Mutating a nanobody against Arabidopsis stromal cell-derived factor 2-like protein

The site on stromal cell-derived factor 2-like protein from Arabidopsis thaliana is mostly loops, with aspartates, histidines and threonines set among a few hydrophobic side chains. A binder has to cover the greasy patches while compensating polar groups for the water they lose.

Target sequence: YTSASAAASGKEGVEITYGSAIKLMHEKTKFRLHSHDVPYGSGSGQQSVTGFPGVVDSNSYWIVKPVPGTTEKQGDAVKSGATIRLQHMKTRKWLHSHLHASPISGNLEVSCFGDDTNSDTGDHWKLIIEGSGKTWKQDQRVRLQHIDTSGYLHSHDKKYQRIAGGQQEVCGIREKKADNIWLAAEGVYLPLNESSK

Starting nanobody: EVQLVESGGGLVQPGRSLTLSCAASGFTVILYKVGWYRQAPGKQRELVAAIKYDKTKYADSVKGRFTISRDNAKNSIYLQMNSLRPEDTALYYCAREIRRGDEWVVDVWGQGTQVTVSS

Structure prediction before any mutation:
């Protein structure tokens, strides 16, 4: 499902670069991280984030952005352990978490918050690559740990009832579990910057 | 074990300057909203200055006299206090803030450092 055909370069998996717009697939359910302009009703009132069962979905694209004031720029590889932001492509809000309990599970709420000009530290996620990889690549098993709360981006299959449209809760939990594994799936992967040395 | 440790307080004469320091451990200061609060005797704790990314905010009573700064290499924040007045006398706290809904809440406090401005 590589949109850029970068696999023709002979490398395993396409590099994820800053500026790439990607879908994040939950490993166990195969659902993609999804959002749209519907707020949580009984929660925080912030824009909802869910796992979406369909593959064709314009609301599952997330743009990889660095933390403001750091040196990373468009086209740079995303290193293991980097802190990043993920901007929802259609609504321009940032993947966010905070000290608010989800009414579904009681876990940390994950939402979209802010806009193009308003981002804050609740939008910061540490990229944790499983295994020995040094940079983030397509189909690689990763976790995203929220900086402020220490919660891992998490979803589940059968523990709670599905939301309308067959969607699933996405939340944060502080325990490292199999259900915190995500893969970069479909997307527009911007070319890796070439270094002069 | 997230910690904030303040230093640099003391007794000073009005019109003089002090620099407060706050060393952070267990977390990286550039990734958080951090700041200084103070509590004078008989008063509630109030925000003095905060820094988030490259943006700073100051209480009206200290604007133009105090400057917050961050040294990412030393994982520390500072409060430069110029033109000190007796009403600046307080216990000064370093703090880390995180989001809860639409508000910021302090999740880590330092133990505080005393600043006394007196003739």
């Amino acid at each position: 499902y590589t949109s850029a055909s970068a696999a023709a370069s002979g490398k395993e998996g396409v590099e994820i670069t800053y500026g790439s717009a990607i879908k994040l697939m939950h490993e166990k359910t195969k659902f993609r991280l999804h959002s749209h302009d519907v707020p949580y009703g009984s929660g925080s009132g912030q824009q909802s984030v869910t796992g979406f069962p369909g593959v064709v979905d314009s609301n599952s694209y997330w743009i990889v952005k660095p933390v403001p004031g750091t040196t990373e720029k468009q086209g740079d590889a995303v290193k293991s352990g980097a802190t990043i932001r993920l901007q929802h492509m259609k609504t321009r809000k940032w993947l966010h978490s905070h000290l608010h309990a989800s009414p579904i599970s009681g876990n940390l709420e994950v939402s979209c918050f802010g806009d193009d000009t308003n981002s804050d530290t609740g939008d910061h996620w540490k990229l944790i690559i499983e295994g020995s990889g040094k940079t983030w690549k397509q189909d690689q098993r990763v976790r995203l740990q929220h900086i402020d709360t220490s919660g891992y981006l998490h979803s589940h299959d059968k523990k709670y009832q599905r939301i309308a449209g067959g969607q699933q809760e996405v939340c944060g939990i502080r325990e490292k579990k199999a259900d915190n594994i995500w893969l970069a799936a479909e997307g527009v992967y911007l070319p890796l910057n070439e270094s002069s040395k | 074990e997230v910690q904030l440790v303040e230093s640099g307080g003391g007794l000073v004469q009005p019109g003089r300057s002090l620099t407060l320091s706050c060393a952070a451990s267990g977390f990286t200061v550039i990734l958080y909203k951090v700041g200084w609060y103070r509590q004078a005797p008989g008063k509630q704790r109030e925000l003095v200055a905060a820094i988030k990314y490259d943006k700073t905010k100051y209480a009206d009573s200290v604007k133009g006299r105090f400057t917050i700064s961050r040294d990412n290499a030393k994982n520390s924040i500072y409060l430069q206090m110029n033109s000190l007045r007796p009403e600046d006398t307080a216990l000064y706290y370093c703090a880390r803030e995180i989001r809860r809904g639409d508000e910021w809440v302090v999740d880590v406090w330092g133990q505080g450092t005393q600043v006394t401005v007196s003739s």

Numbering runs sequentially along each chain, not by an antibody scheme. All structures and outcomes here are computed, so experiments might disagree. Each step mutates the parent sequence, the best design so far. Residues belong to the binder unless marked as the target's.

Step 1 pairs I30R with W104F. I30 in CDR1 has no steady partner, while W104 in CDR3 rests on target D120. The better predicted binder is the parent sequence, by far. The variant has no reliable pose, so contacts cannot explain why.

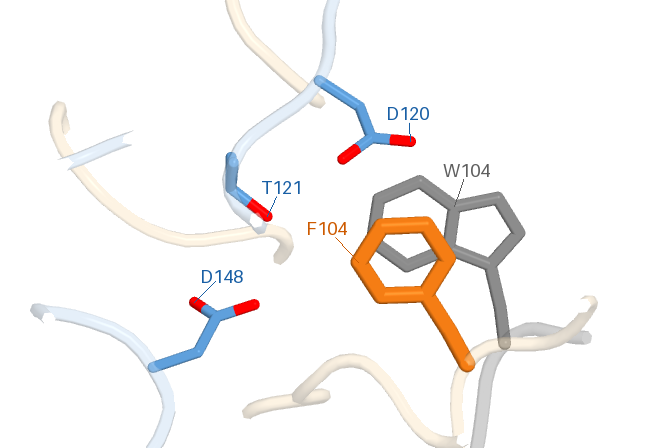
W104F near target D120, T121 and D148, with the old side chain gray, the new one orange and target residues blue. Throughout, dashed lines are the polar contacts of just the one model drawn; the discussion ignores those that don't recur across predictions.

Step 2 combines K33R, K52I, W104F and D107S. K33 in CDR1 grazes target T121, K52 in CDR2 and W104 lie against target D120, and D107 in CDR3 has no lasting contact. The variant is predicted to lower affinity. I52 covers target D120 and T121, and F104 still meets that aspartate, but Y32 leaves target D148 and G101 loses its backbone hydrogen bond to target Q46. These losses may outweigh the new contacts of R99 with target H98 and D148.

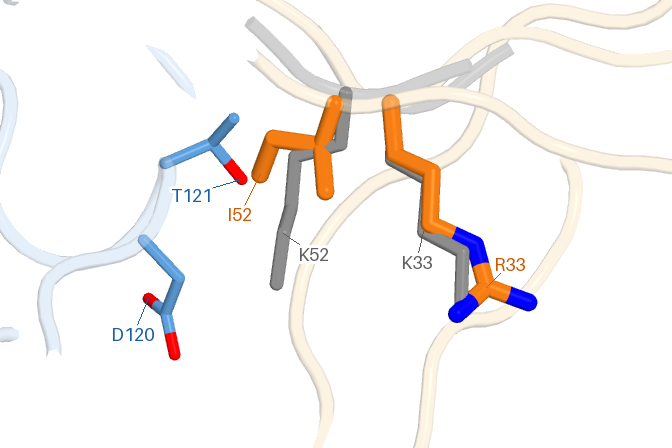
K52I and K33R beside target D120 and T121.

Step 3 makes R100I and D102I in CDR3, where R100 leans on target L99 and D102 brushes target Q46 and F113. The computed effect on binding is strongly negative. No dependable pose emerges. Replacing two charges with branched hydrophobic groups may disturb the loop.

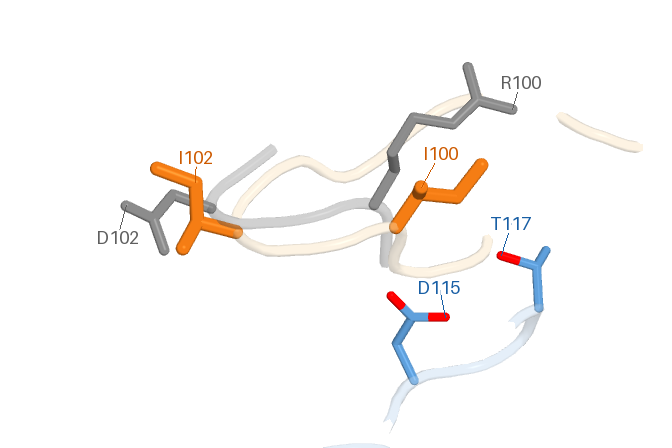
R100I and D102I near target D115 and T117, with the old binder laid onto the new pose.

Step 4 brings K33I, D102S, W104F and D107S. Of the old residues, only W104 makes substantial contact, with target D120. The set seems very unfavorable to modelled binding. Its placement is uncertain, and no single mutation can be blamed.

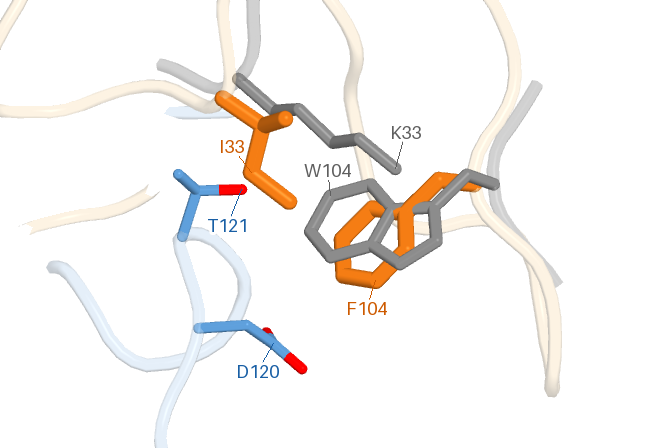
W104F and K33I with target D120 and T121.

Step 5, K52N with W104F, changes two residues that sit against target D120. Bearing these substitutions, the nanobody is predicted to bind less strongly. F104 keeps the contact, but N52 only skims it. Y53 loses its hydrogen bond to the target D120 backbone and R99 its packing there, so a looser fit around this aspartate is a plausible cause.

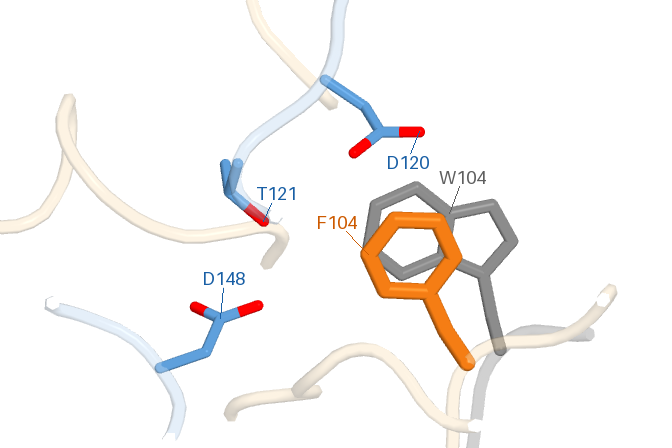
W104F alongside target D120, T121 and D148.

Step 6 introduces K52S and E97Q. K52 lies against target D120, and E97 in CDR3 has no steady partner. Of the two sequences, the variant is the better predicted binder, and it becomes the parent sequence. S52 only grazes target T121 and Q97 stays unengaged, so contacts do not explain the gain. Serine may relieve crowding, or removing the glutamate charge may suit an acidic site.

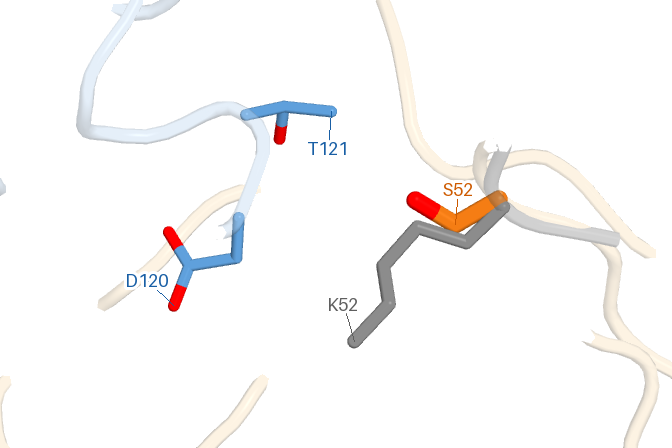
K52S next to target D120 and T121.

Step 7 makes Y32S and S100's precursor change, R100S. Y32 in CDR1 covers target I147 and D148 and hydrogen-bonds to the former's backbone, while R100 leans on target L99. The variant is predicted to enhance affinity and is carried forward. S32 retains only faint contacts, but S100 hydrogen-bonds to the target L99 backbone. That bond, from a short side chain with little freedom to lose, may offset the missing ring.

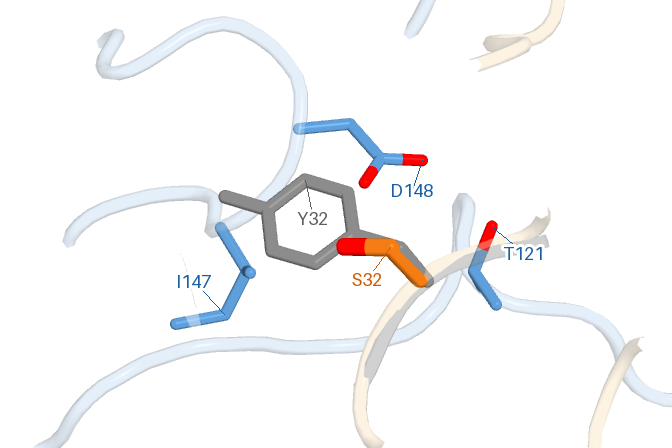
Y32S with target T121, I147 and D148.

Step 8 applies S32Y and K33R. Both old residues brush target T121, and S32 also skims target D148. The computed effect is about neutral, and the parent sequence stays. Y32 regains its hold on target I147, but R99 slips off target H96 and F113 and G101 loses its bond to target Q46, perhaps cancelling the benefit.

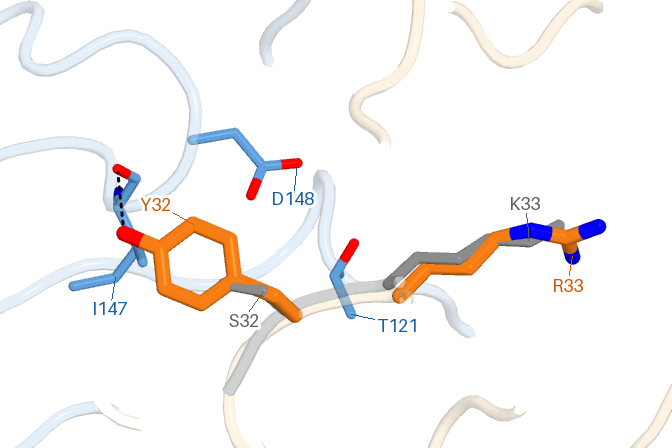
S32Y and K33R near target T121, I147 and D148.

Step 9 combines S32Y, K33R, S100R and W104F. S32 and K33 touch the target lightly, S100 bonds to the target L99 backbone, and W104 rests on target D120. In the parent sequence, the combination seems unfavorable to predicted binding. Y32 again reaches target I147, while R100 trades the serine's bond for packing. R99 no longer packs against target D120, as in step 5, which may contribute.

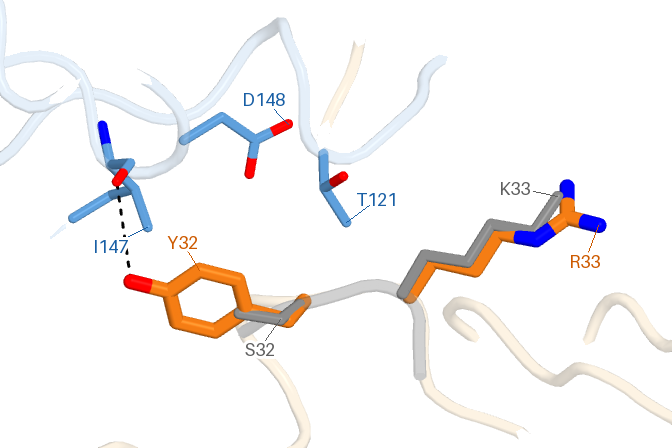
S32Y and K33R beside target T121, I147 and D148.

Step 10 pairs I30R with S32Y. I30 has no steady partner, and S32 skims target T121 and D148. With both mutations, the nanobody is expected to bind about as strongly as before, so the parent sequence stays. Y32 bonds to the target I147 backbone and R30 just reaches target T70, but L31 loses target V67, possibly an even trade.

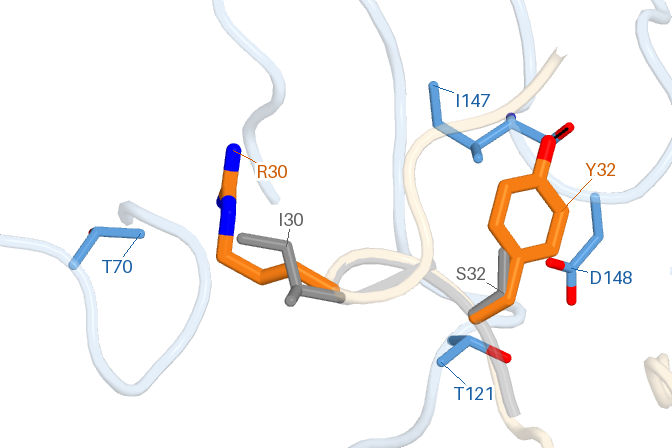
S32Y and I30R with target T70, T121, I147 and D148.

Step 11 brings I30R, S32Y, S100R and D107S. I30 is unengaged, S32 and D107 graze target D148, and S100 bonds to the target L99 backbone. The better predicted binder is the variant, which becomes the parent sequence. R30 hydrogen-bonds to the target P68 backbone and lies along target T70, a good use of a long chain tipped with donors. Y32 covers target I147 and D148, R100 leans on target L99, and I98 gains target T149. Only S100R and D107S separate this from step 10, so one or both matter here. Losing D107 plausibly eases repulsion from target D148.

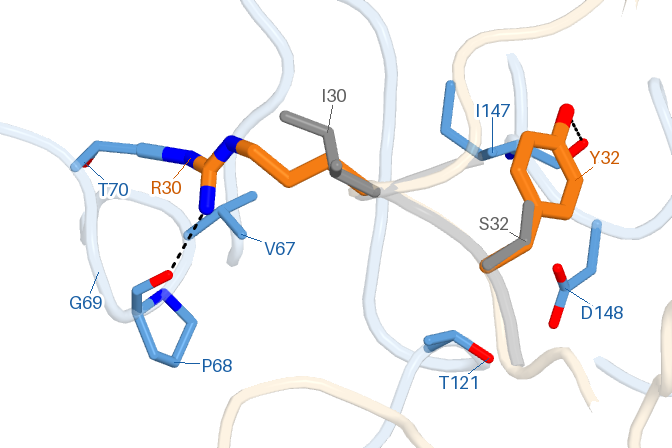
S32Y and I30R among target V67, P68, G69, T70, T121, I147 and D148.

Step 12 makes L31N and W104T. L31 in CDR1 nestles against target V67 and T83, its backbone bonded to target H124, and W104 rests on target D120. The variant is predicted to lower affinity sharply. N31 makes only glancing contacts, T104 has no steady one, and Y53 loses target P68 and its bond to the target D120 backbone. Small polar groups probably cannot replace the lost nonpolar surface, though the two effects are not separated.

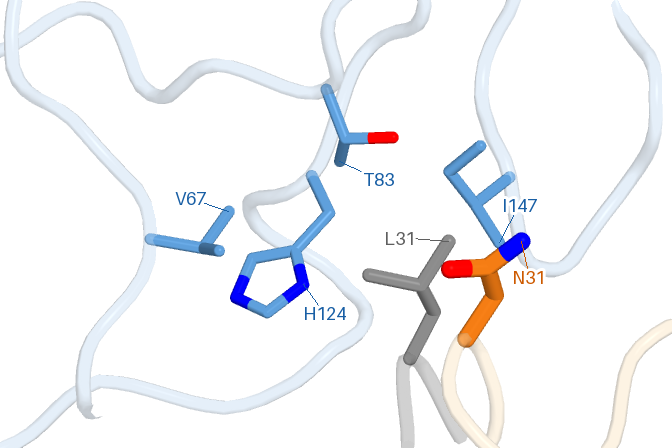
L31N near target V67, T83, H124 and I147.

Step 13 introduces I98W and G101Y in CDR3. I98 contacts target L99, D148 and T149, and the G101 backbone bonds to target H98. The modelled effect on binding is strongly negative. Y101 reaches target G43, S44, H98 and H100, but W98 lacks the target T149 contact, Y32 loses its bond to target I147, and R99 leaves target H96. The added bulk likely displaces its neighbors.

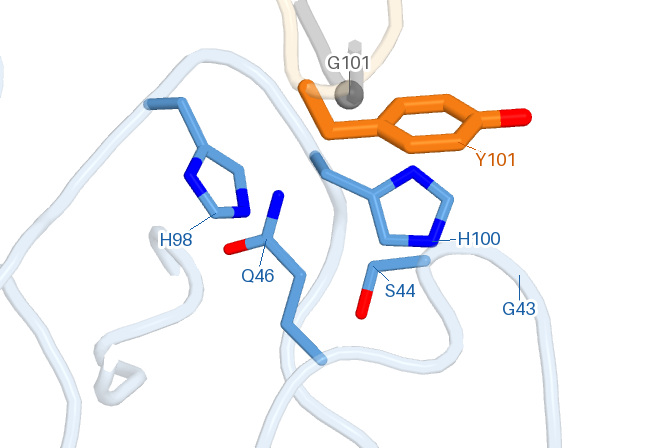
G101Y among target G43, S44, Q46, H98 and H100.

Step 14 combines K33I, S52D, E103G and W104F. K33 and S52 brush target T121, E103 in CDR3 has no steady partner, and W104 rests on target D120. These mutations seem highly unfavorable to predicted binding. The pose is unreliable, so repulsion between D52 and target D120 is only a guess.

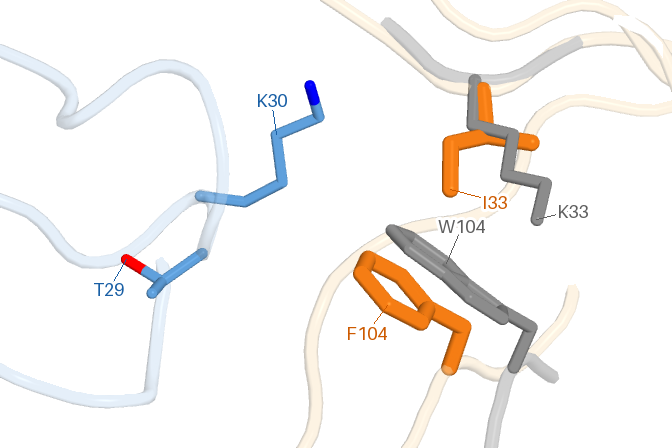
W104F and K33I near target T29 and K30, with the old binder laid onto the new pose.

Step 15 pairs Y32S with W104F, replacing the rings that cover target I147 and D148 and target D120, respectively. Bearing both, the nanobody is predicted to bind less strongly. F104 keeps its contact, but S32 gives up target I147 and I98 leaves target T149. Y32S is tolerated in step 7, so the cost may come from W104F or from the different background, which lacks S100.

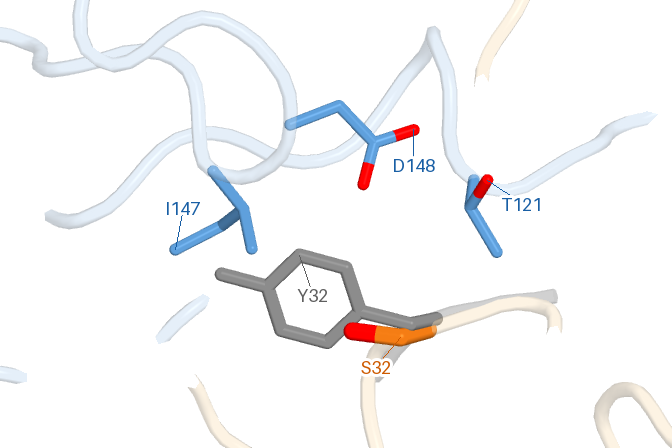
Y32S beside target T121, I147 and D148.

The best design comes from step 11 and differs from the start by I30R, K52S, E97Q and D107S. It is predicted to bind far better, with a confidently modelled interface.

Final sequence: EVQLVESGGGLVQPGRSLTLSCAASGFTVRLYKVGWYRQAPGKQRELVAAISYDKTKYADSVKGRFTISRDNAKNSIYLQMNSLRPEDTALYYCARQIRRGDEWVVSVWGQGTQVTVSS

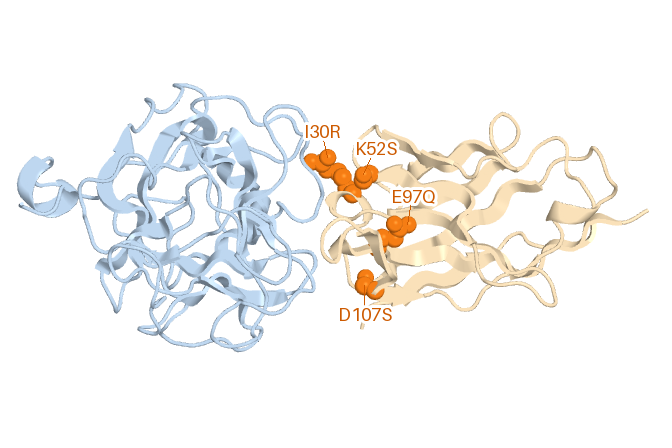
The final complex, with the target pale blue, the binder pale orange and side chains that differ from the start as orange spheres.

The predictions favor surrounding target D120 with the Y53 ring and hydrogen bond, an R99 salt bridge and the broad face of W104. R99 also lies on target H96 and F113 and pairs backbones with target L99. Aliphatic side chains suit position 31, against target V67 and T83, and position 98, against target L99, D148 and T149. R30 and Y32 supply hydrogen bonds to the target backbone, though serine can serve at 32 alongside serine at 100. Small or neutral polar residues at 52, 97 and 107 are favored in the combinations tried.

The predictions argue against replacing W104, since every such variant fares worse, although each carries other mutations too. They also disfavor small polar residues at both 31 and 104, paired isoleucines at 100 and 102, and paired aromatics at 98 and 101.